# Changing a nanobody against Q9LMT1

The target is the protein with UniProt accession Q9LMT1. Its binding site combines a strand, whose backbone offers hydrogen bonds, with neighboring helices and loops rich in charged residues.

Target sequence: MLEKESDLTAMEKPNNKHAADSFSSEDLVSPVKKAKKSEEVSGGGEAVAAVGNREAEEDKPSFVSEEKKEFLVEADVAEDKGARHTMEDVWVVLPDASLDFPGTLRCAHFAIYDGHGGRLAAEFAKKHLHLNVLSAGLPRELLDVKVAKKAILEGFRKTDELLLQKSVSGGWQDGATAVCVWILDQKVFVANIGDAKAVLARSSTTNELGNHTEAGNPLKAIVLTREHKAIYPQERSRIQKSGGVISSNGRLQGRLEVSRAFGDRHFKKFGVSATPDIHAFELTERENFMILGCDGLWEVFGPSDAVGFVQKLLKEGLHVSTVSRRLVKEAVKERRCKDNCTAIVIVFKRV

Starting nanobody, 125 residues: QVQLVESGGGLVQAGGSLRLSCAASGFTFSRYAMGWYRQAPGKQRELVAAIYSKGSTRYGDFVKGRFTISRGNAKNTVYLQMNSLSVEDTAVYYCAAEVTTEDSETGWYYTEYYWGQGTQVTVSS

All structures and effects on binding described here come from computation, not experiment. Numbering is sequential along each chain, without an antibody scheme, and residues belong to the binder unless marked as the target's.

At the start, Tyr109 and Thr111 in the CDR3 loop pair backbone to backbone with target Val223 and Ala221, while Trp108 rests against target Ile222 and its neighbors. In CDR2, Tyr52 and Lys54 meet the region around target Glu299. Each mutant is made from, and compared with, the running best.

## Tyr113Asp

After Tyr113Asp, how well is this nanobody predicted to bind? Probably about as well as before.

Tyr113 in CDR3 lies against target Ser304. With aspartate, the nanobody takes a different pose, leaving the new negative charge near target Glu5. The ring seems dispensable, but replacing it gains nothing, so the starting design stays.

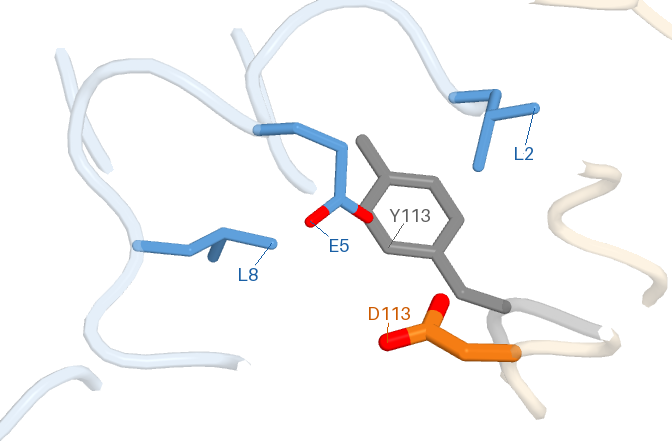
Tyr113Asp near target Leu2, Glu5 and Leu8 (blue), with the old side chain gray, the new one orange, and the old binder laid onto the new pose. In every panel, a dashed line is a polar contact in that particular model; the text follows the consensus of the predictions, so the two can differ.

## Thr101Val

Is the computed effect of Thr101Val on affinity enhancing, neutral or detrimental? Probably detrimental.

Thr101 in CDR3 has no lasting contact, whereas valine touches target Leu28 and Val29. As the pose shifts, CDR1 gains contacts, but Glu98 stops packing against target Gly302 and Ser304, and Trp108 leaves target Leu200. The new contacts may not repay those losses. Threonine stays.

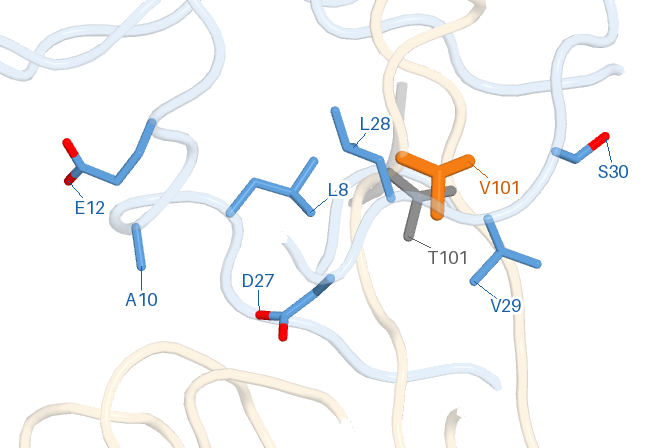
Thr101Val with target Asp27, Leu28, Val29 and Ser30.

## Phe27His, Tyr32Arg, Glu98Arg, Thr106Arg and Trp108Ser

Would these five changes be worth keeping? No, predicted binding declines sharply.

The mutant cannot be placed reliably, so its contacts are unknown. It gives up Glu98, which hydrogen-bonds to the backbone of target Ser304 and Asp305, and the Trp108 ring, which lies against target Leu200, Arg202, Ile222 and Phe281. Either loss could hurt, as could the added positive charge, but none is tested alone.

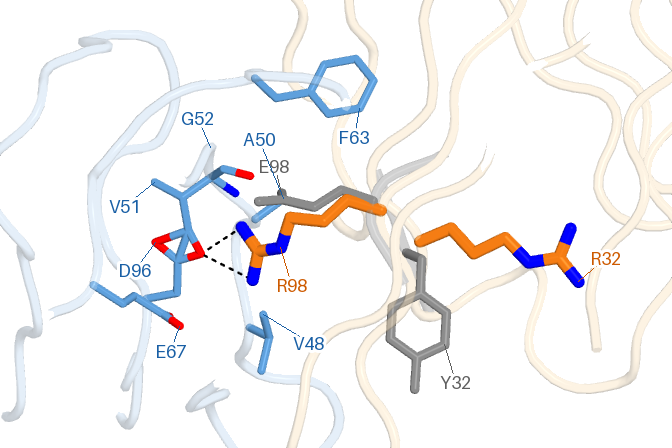
Glu98Arg and Tyr32Arg, with the old binder laid onto the new pose, near target Val48, Phe63, Glu67 and Asp96.

## Ala50Tyr, Phe62Ser and Tyr113Asp

How well is the nanobody expected to bind after these changes? Less well than before, so they are dropped.

Neither Ala50 in CDR2 nor Phe62 in the framework holds the target, and the mutant has no dependable pose. Since Tyr113Asp alone is about neutral, suspicion falls on the other two, which might disturb the nanobody's own packing.

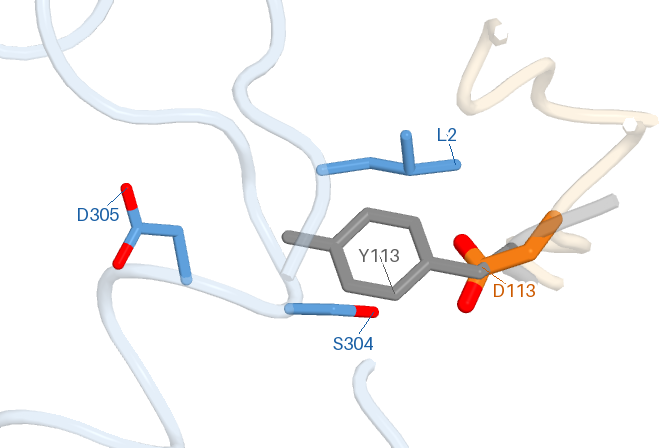
Tyr113Asp with target Leu2, Ser304 and Asp305.

## Tyr32Asn, Thr100Arg, Trp108Leu and Thr111Ser

Does this set raise, preserve or lower modelled affinity? It probably lowers it, and is not kept.

Ser111 preserves threonine's contacts, including the backbone bond to target Ala221. Leu108 touches target Ile222 and His279 but gives up tryptophan's other partners, and Arg100 loses threonine's contact with target Val223. In the shifted pose, Ser30 reaches target Lys4 and Glu5, while Arg58 loses its salt bridge to target Asp305. No single cause is isolated.

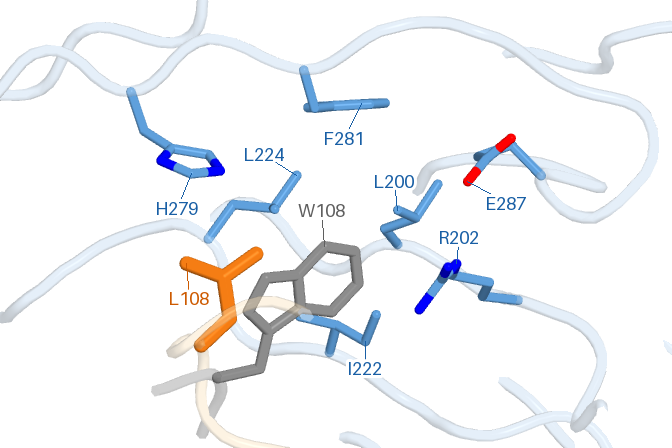
Trp108Leu among target Leu200, Arg202, Ile222, His279 and Phe281.

## Phe27Ser, Arg31Ser, Thr100Glu, Trp108Phe and Tyr109Trp

If these changes were adopted, would they be worth keeping? Yes, predicted binding improves greatly, and this mutant becomes the running best.

Glu100 trades packing against target Val223 for a salt bridge with target Arg226. Phe108 settles against target Ile222, Leu224 and His279, a largely nonpolar patch suited to a ring. Trp109 keeps the backbone bond and also leans on target Val223 and Arg226. Neither CDR1 serine holds the target, so Arg31's contact with target Tyr232 disappears.

The pose shifts too: Tyr32 meets target Pro303, Thr111 gains a hydrogen bond to target Ser304, and Asp103 replaces Glu112 as the salt-bridge partner of target Lys220. A better-seated CDR3 is a plausible explanation, but the credit belongs to the whole set.

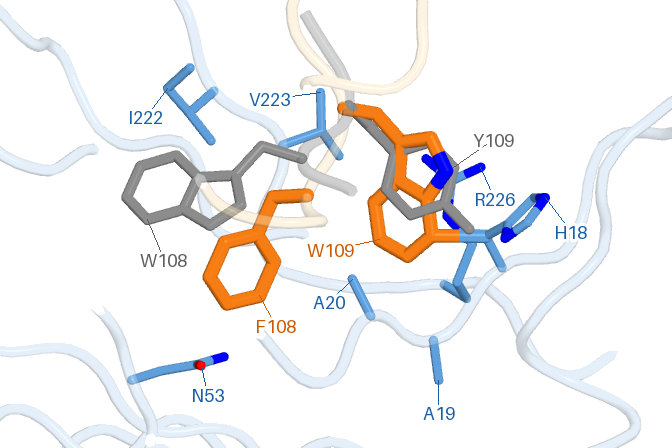
Trp108Phe and Tyr109Trp with target His18, Ile222, Val223 and Arg226.

## Asp103Gln

After Asp103Gln, how well is the nanobody predicted to bind? Far less well than before.

Asp103 in CDR3 pairs with target Lys220. Neutral glutamine cannot form that salt bridge, and no reliable pose emerges. Because this change stands alone, it shows that the predictions depend on this aspartate, probably for its charge and perhaps also for loop shape. Asp103 stays.

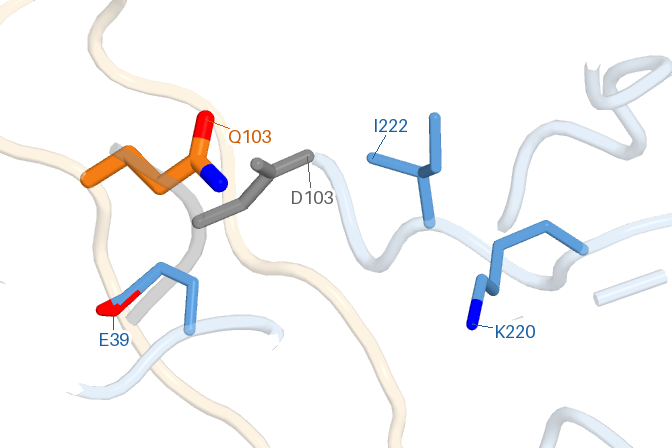
Asp103Gln with target Glu39, Lys220 and Ile222.

## Gly35Ser, Thr101Val and Trp109Tyr

Is this trio enhancing, neutral or detrimental for computed affinity? Strongly detrimental, so it is discarded.

Of the replaced residues, only Trp109 consistently touches the target, and the mutant's placement is too uncertain for contacts to explain the drop. Thr101Val is already suspect, and a side chain at Gly35 in CDR1 could crowd the nanobody's own structure.

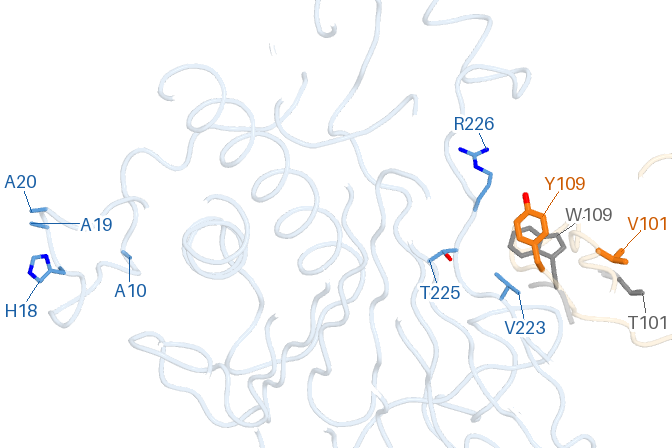
Trp109Tyr and Thr101Val with target His18, Val223, Thr225 and Arg226.

## Ser53Arg and Trp109Tyr

Would Ser53Arg with Trp109Tyr be worth keeping? Yes, predicted binding improves slightly, and both enter the running best.

Tyr109 retains the backbone bond to target Val223 without tryptophan's packing. Position 53 in CDR2 has no stable contact before or after. With a shift in pose, Ser56 bonds to the backbone of target Glu299 and Tyr110 meets target Ile222, while Glu100 loses its salt bridge. Tyrosine is evidently tolerated at 109, which points toward Gly35Ser or Thr101Val in the previous decline.

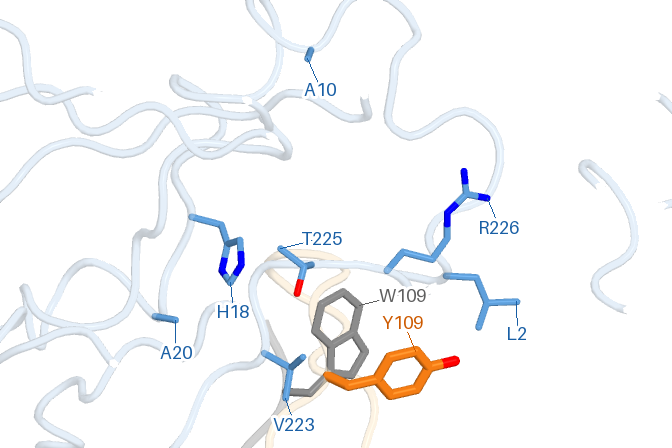
Trp109Tyr with target His18, Ala20, Val223 and Arg226.

## Thr28Ile and Ser104Glu

How well is the nanobody expected to bind after this pair? Probably about as well as before, leaving the running best unchanged.

Neither position 28 in CDR1 nor 104 in CDR3 engages the target, with either side chain. Glu100 regains target Arg226 as the pose shifts, suggesting that this salt bridge alone is not decisive.

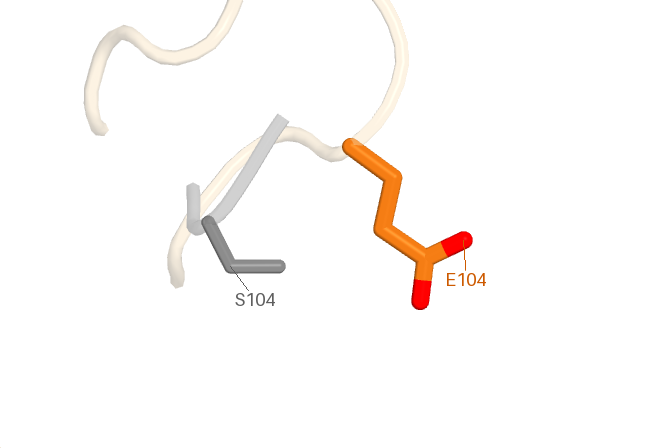
Ser104Glu, with the old binder laid onto the new pose and no target residue near enough to draw.

## Thr28Ile, Arg53Ser and Thr106Ile

Do these changes enhance, preserve or weaken modelled affinity? They weaken it, and are left behind.

Ile106 in CDR3 gains a nonpolar contact with target Ile222 in a shifted pose, while positions 28 and 53 remain without steady partners. The contacts do not explain the decline, and an added contact is no guarantee of improvement.

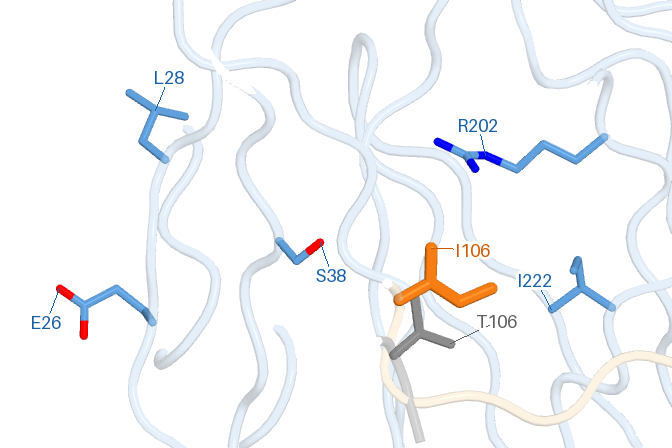
Thr106Ile with target Leu28, Arg202 and Ile222.

## Ser27Phe, Arg53Ser and Thr101Val

Would this combination be worth adopting? No, predicted binding falls steeply.

None of these positions holds the target before or after, yet the nanobody takes a different pose. An indirect effect on loop shape is possible. Thr101Val again accompanies a decline, hinting that threonine's hydroxyl matters, though the two reversions may contribute.

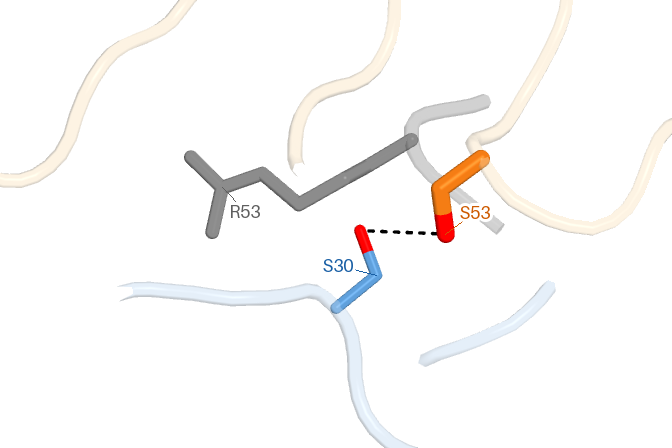
Arg53Ser with target Ser30.

## Phe29Ser, Ser104Glu and Tyr114His

After these changes, how well is the nanobody predicted to bind? Better than before, so all three join the running best.

Phe29 in CDR1 has no regular target partner, but Ser29 touches target His18 in a different pose. Positions 104 and 114 in CDR3 still make no lasting contact. Since Ser104Glu is about neutral alongside Thr28Ile, the other two changes are likelier contributors, perhaps by letting the loops settle differently.

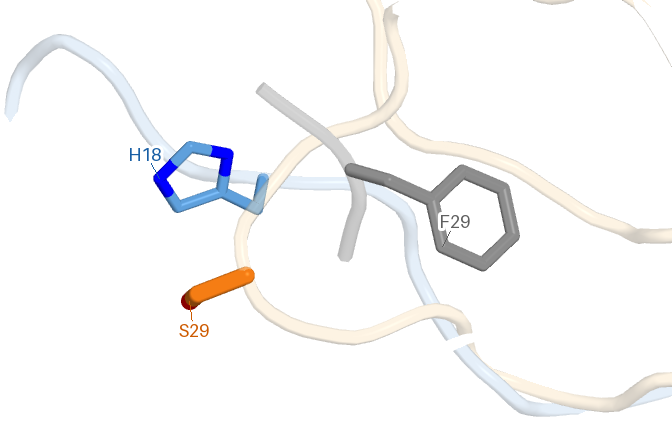
Phe29Ser beside target His18, with the old binder laid onto the new pose.

## Tyr32Asn and Tyr113Thr

Is the computed effect of this pair enhancing, neutral or detrimental? Detrimental, so both tyrosines stay.

Tyr32 in CDR1 covers target Gly302 and Pro303, while the smaller asparagine reaches only the proline. Position 113 merely grazes the target either way. Glu98 and Phe108 gain contacts as the pose shifts, but Lys54 stops packing against target Glu299 and Glu100 loses target Arg226. Given the earlier tolerance of Tyr113Asp, losing the ring at 32 is the likelier cause.

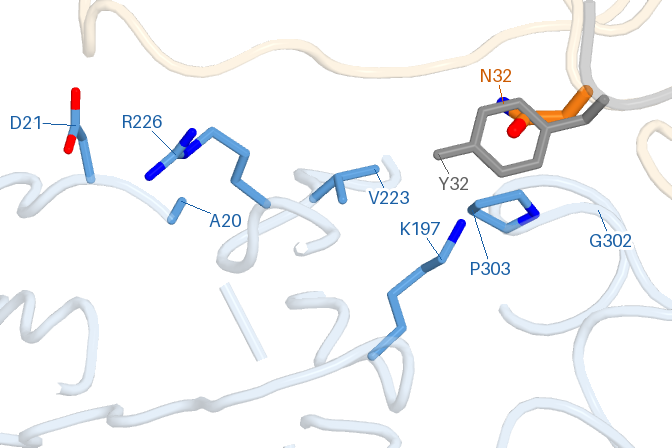
Tyr32Asn with target Val223, Arg226, Gly302 and Pro303.

## The best design and what the target wants

The overall best carries Phe27Ser, Phe29Ser, Arg31Ser, Ser53Arg, Thr100Glu, Ser104Glu, Trp108Phe and Tyr114His. It is predicted to bind far better than the start, with a confidently modelled interface.

Final sequence: QVQLVESGGGLVQAGGSLRLSCAASGSTSSSYAMGWYRQAPGKQRELVAAIYRKGSTRYGDFVKGRFTISRGNAKNTVYLQMNSLSVEDTAVYYCAAEVETEDEETGFYYTEYHWGQGTQVTVSS

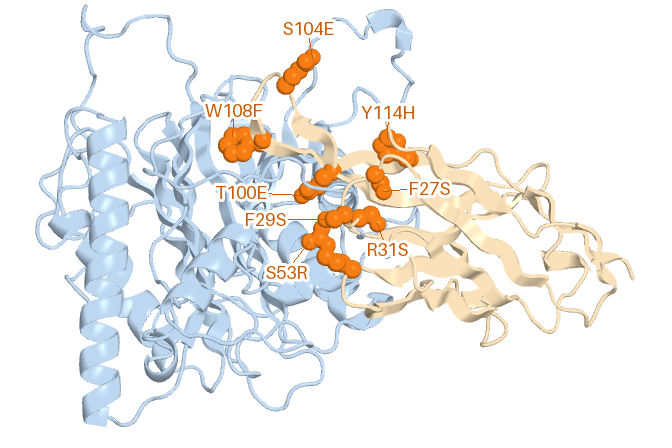
The final complex, with the target pale blue, the binder pale orange, and side chains that differ from the start as orange spheres.

The predictions favor a CDR3 that pairs with the target strand, bonding the backbone at 109 and 111 to target Val223 and Ala221. Either tyrosine or tryptophan serves at 109. Aromatic rings supply packing: Phe108 against target Ile222, Leu224 and His279, Tyr110 against target Lys220 and Ile222, Tyr32 over target Gly302 and Pro303, and Tyr52 against target Glu299 and Val300.

They also favor matched charges. In CDR3, Asp103 opposite target Lys220 has the most direct support. Glu100 faces target Arg226, Glu105 faces target Arg202 and Arg286, and Glu98 bonds to the backbone of target Ser304. CDR2 brings positive charge, with Lys54 meeting target Asp195, Asp295 and Glu299, and Arg53 reaching target Glu227 in the final pose.

The predictions argue against neutralizing Asp103 and, less firmly, against valine at 101. Removing the rings at 32 or 108, reversing the charge at 98 and returning 53 to serine also look unfavorable, though that evidence comes only from combined changes.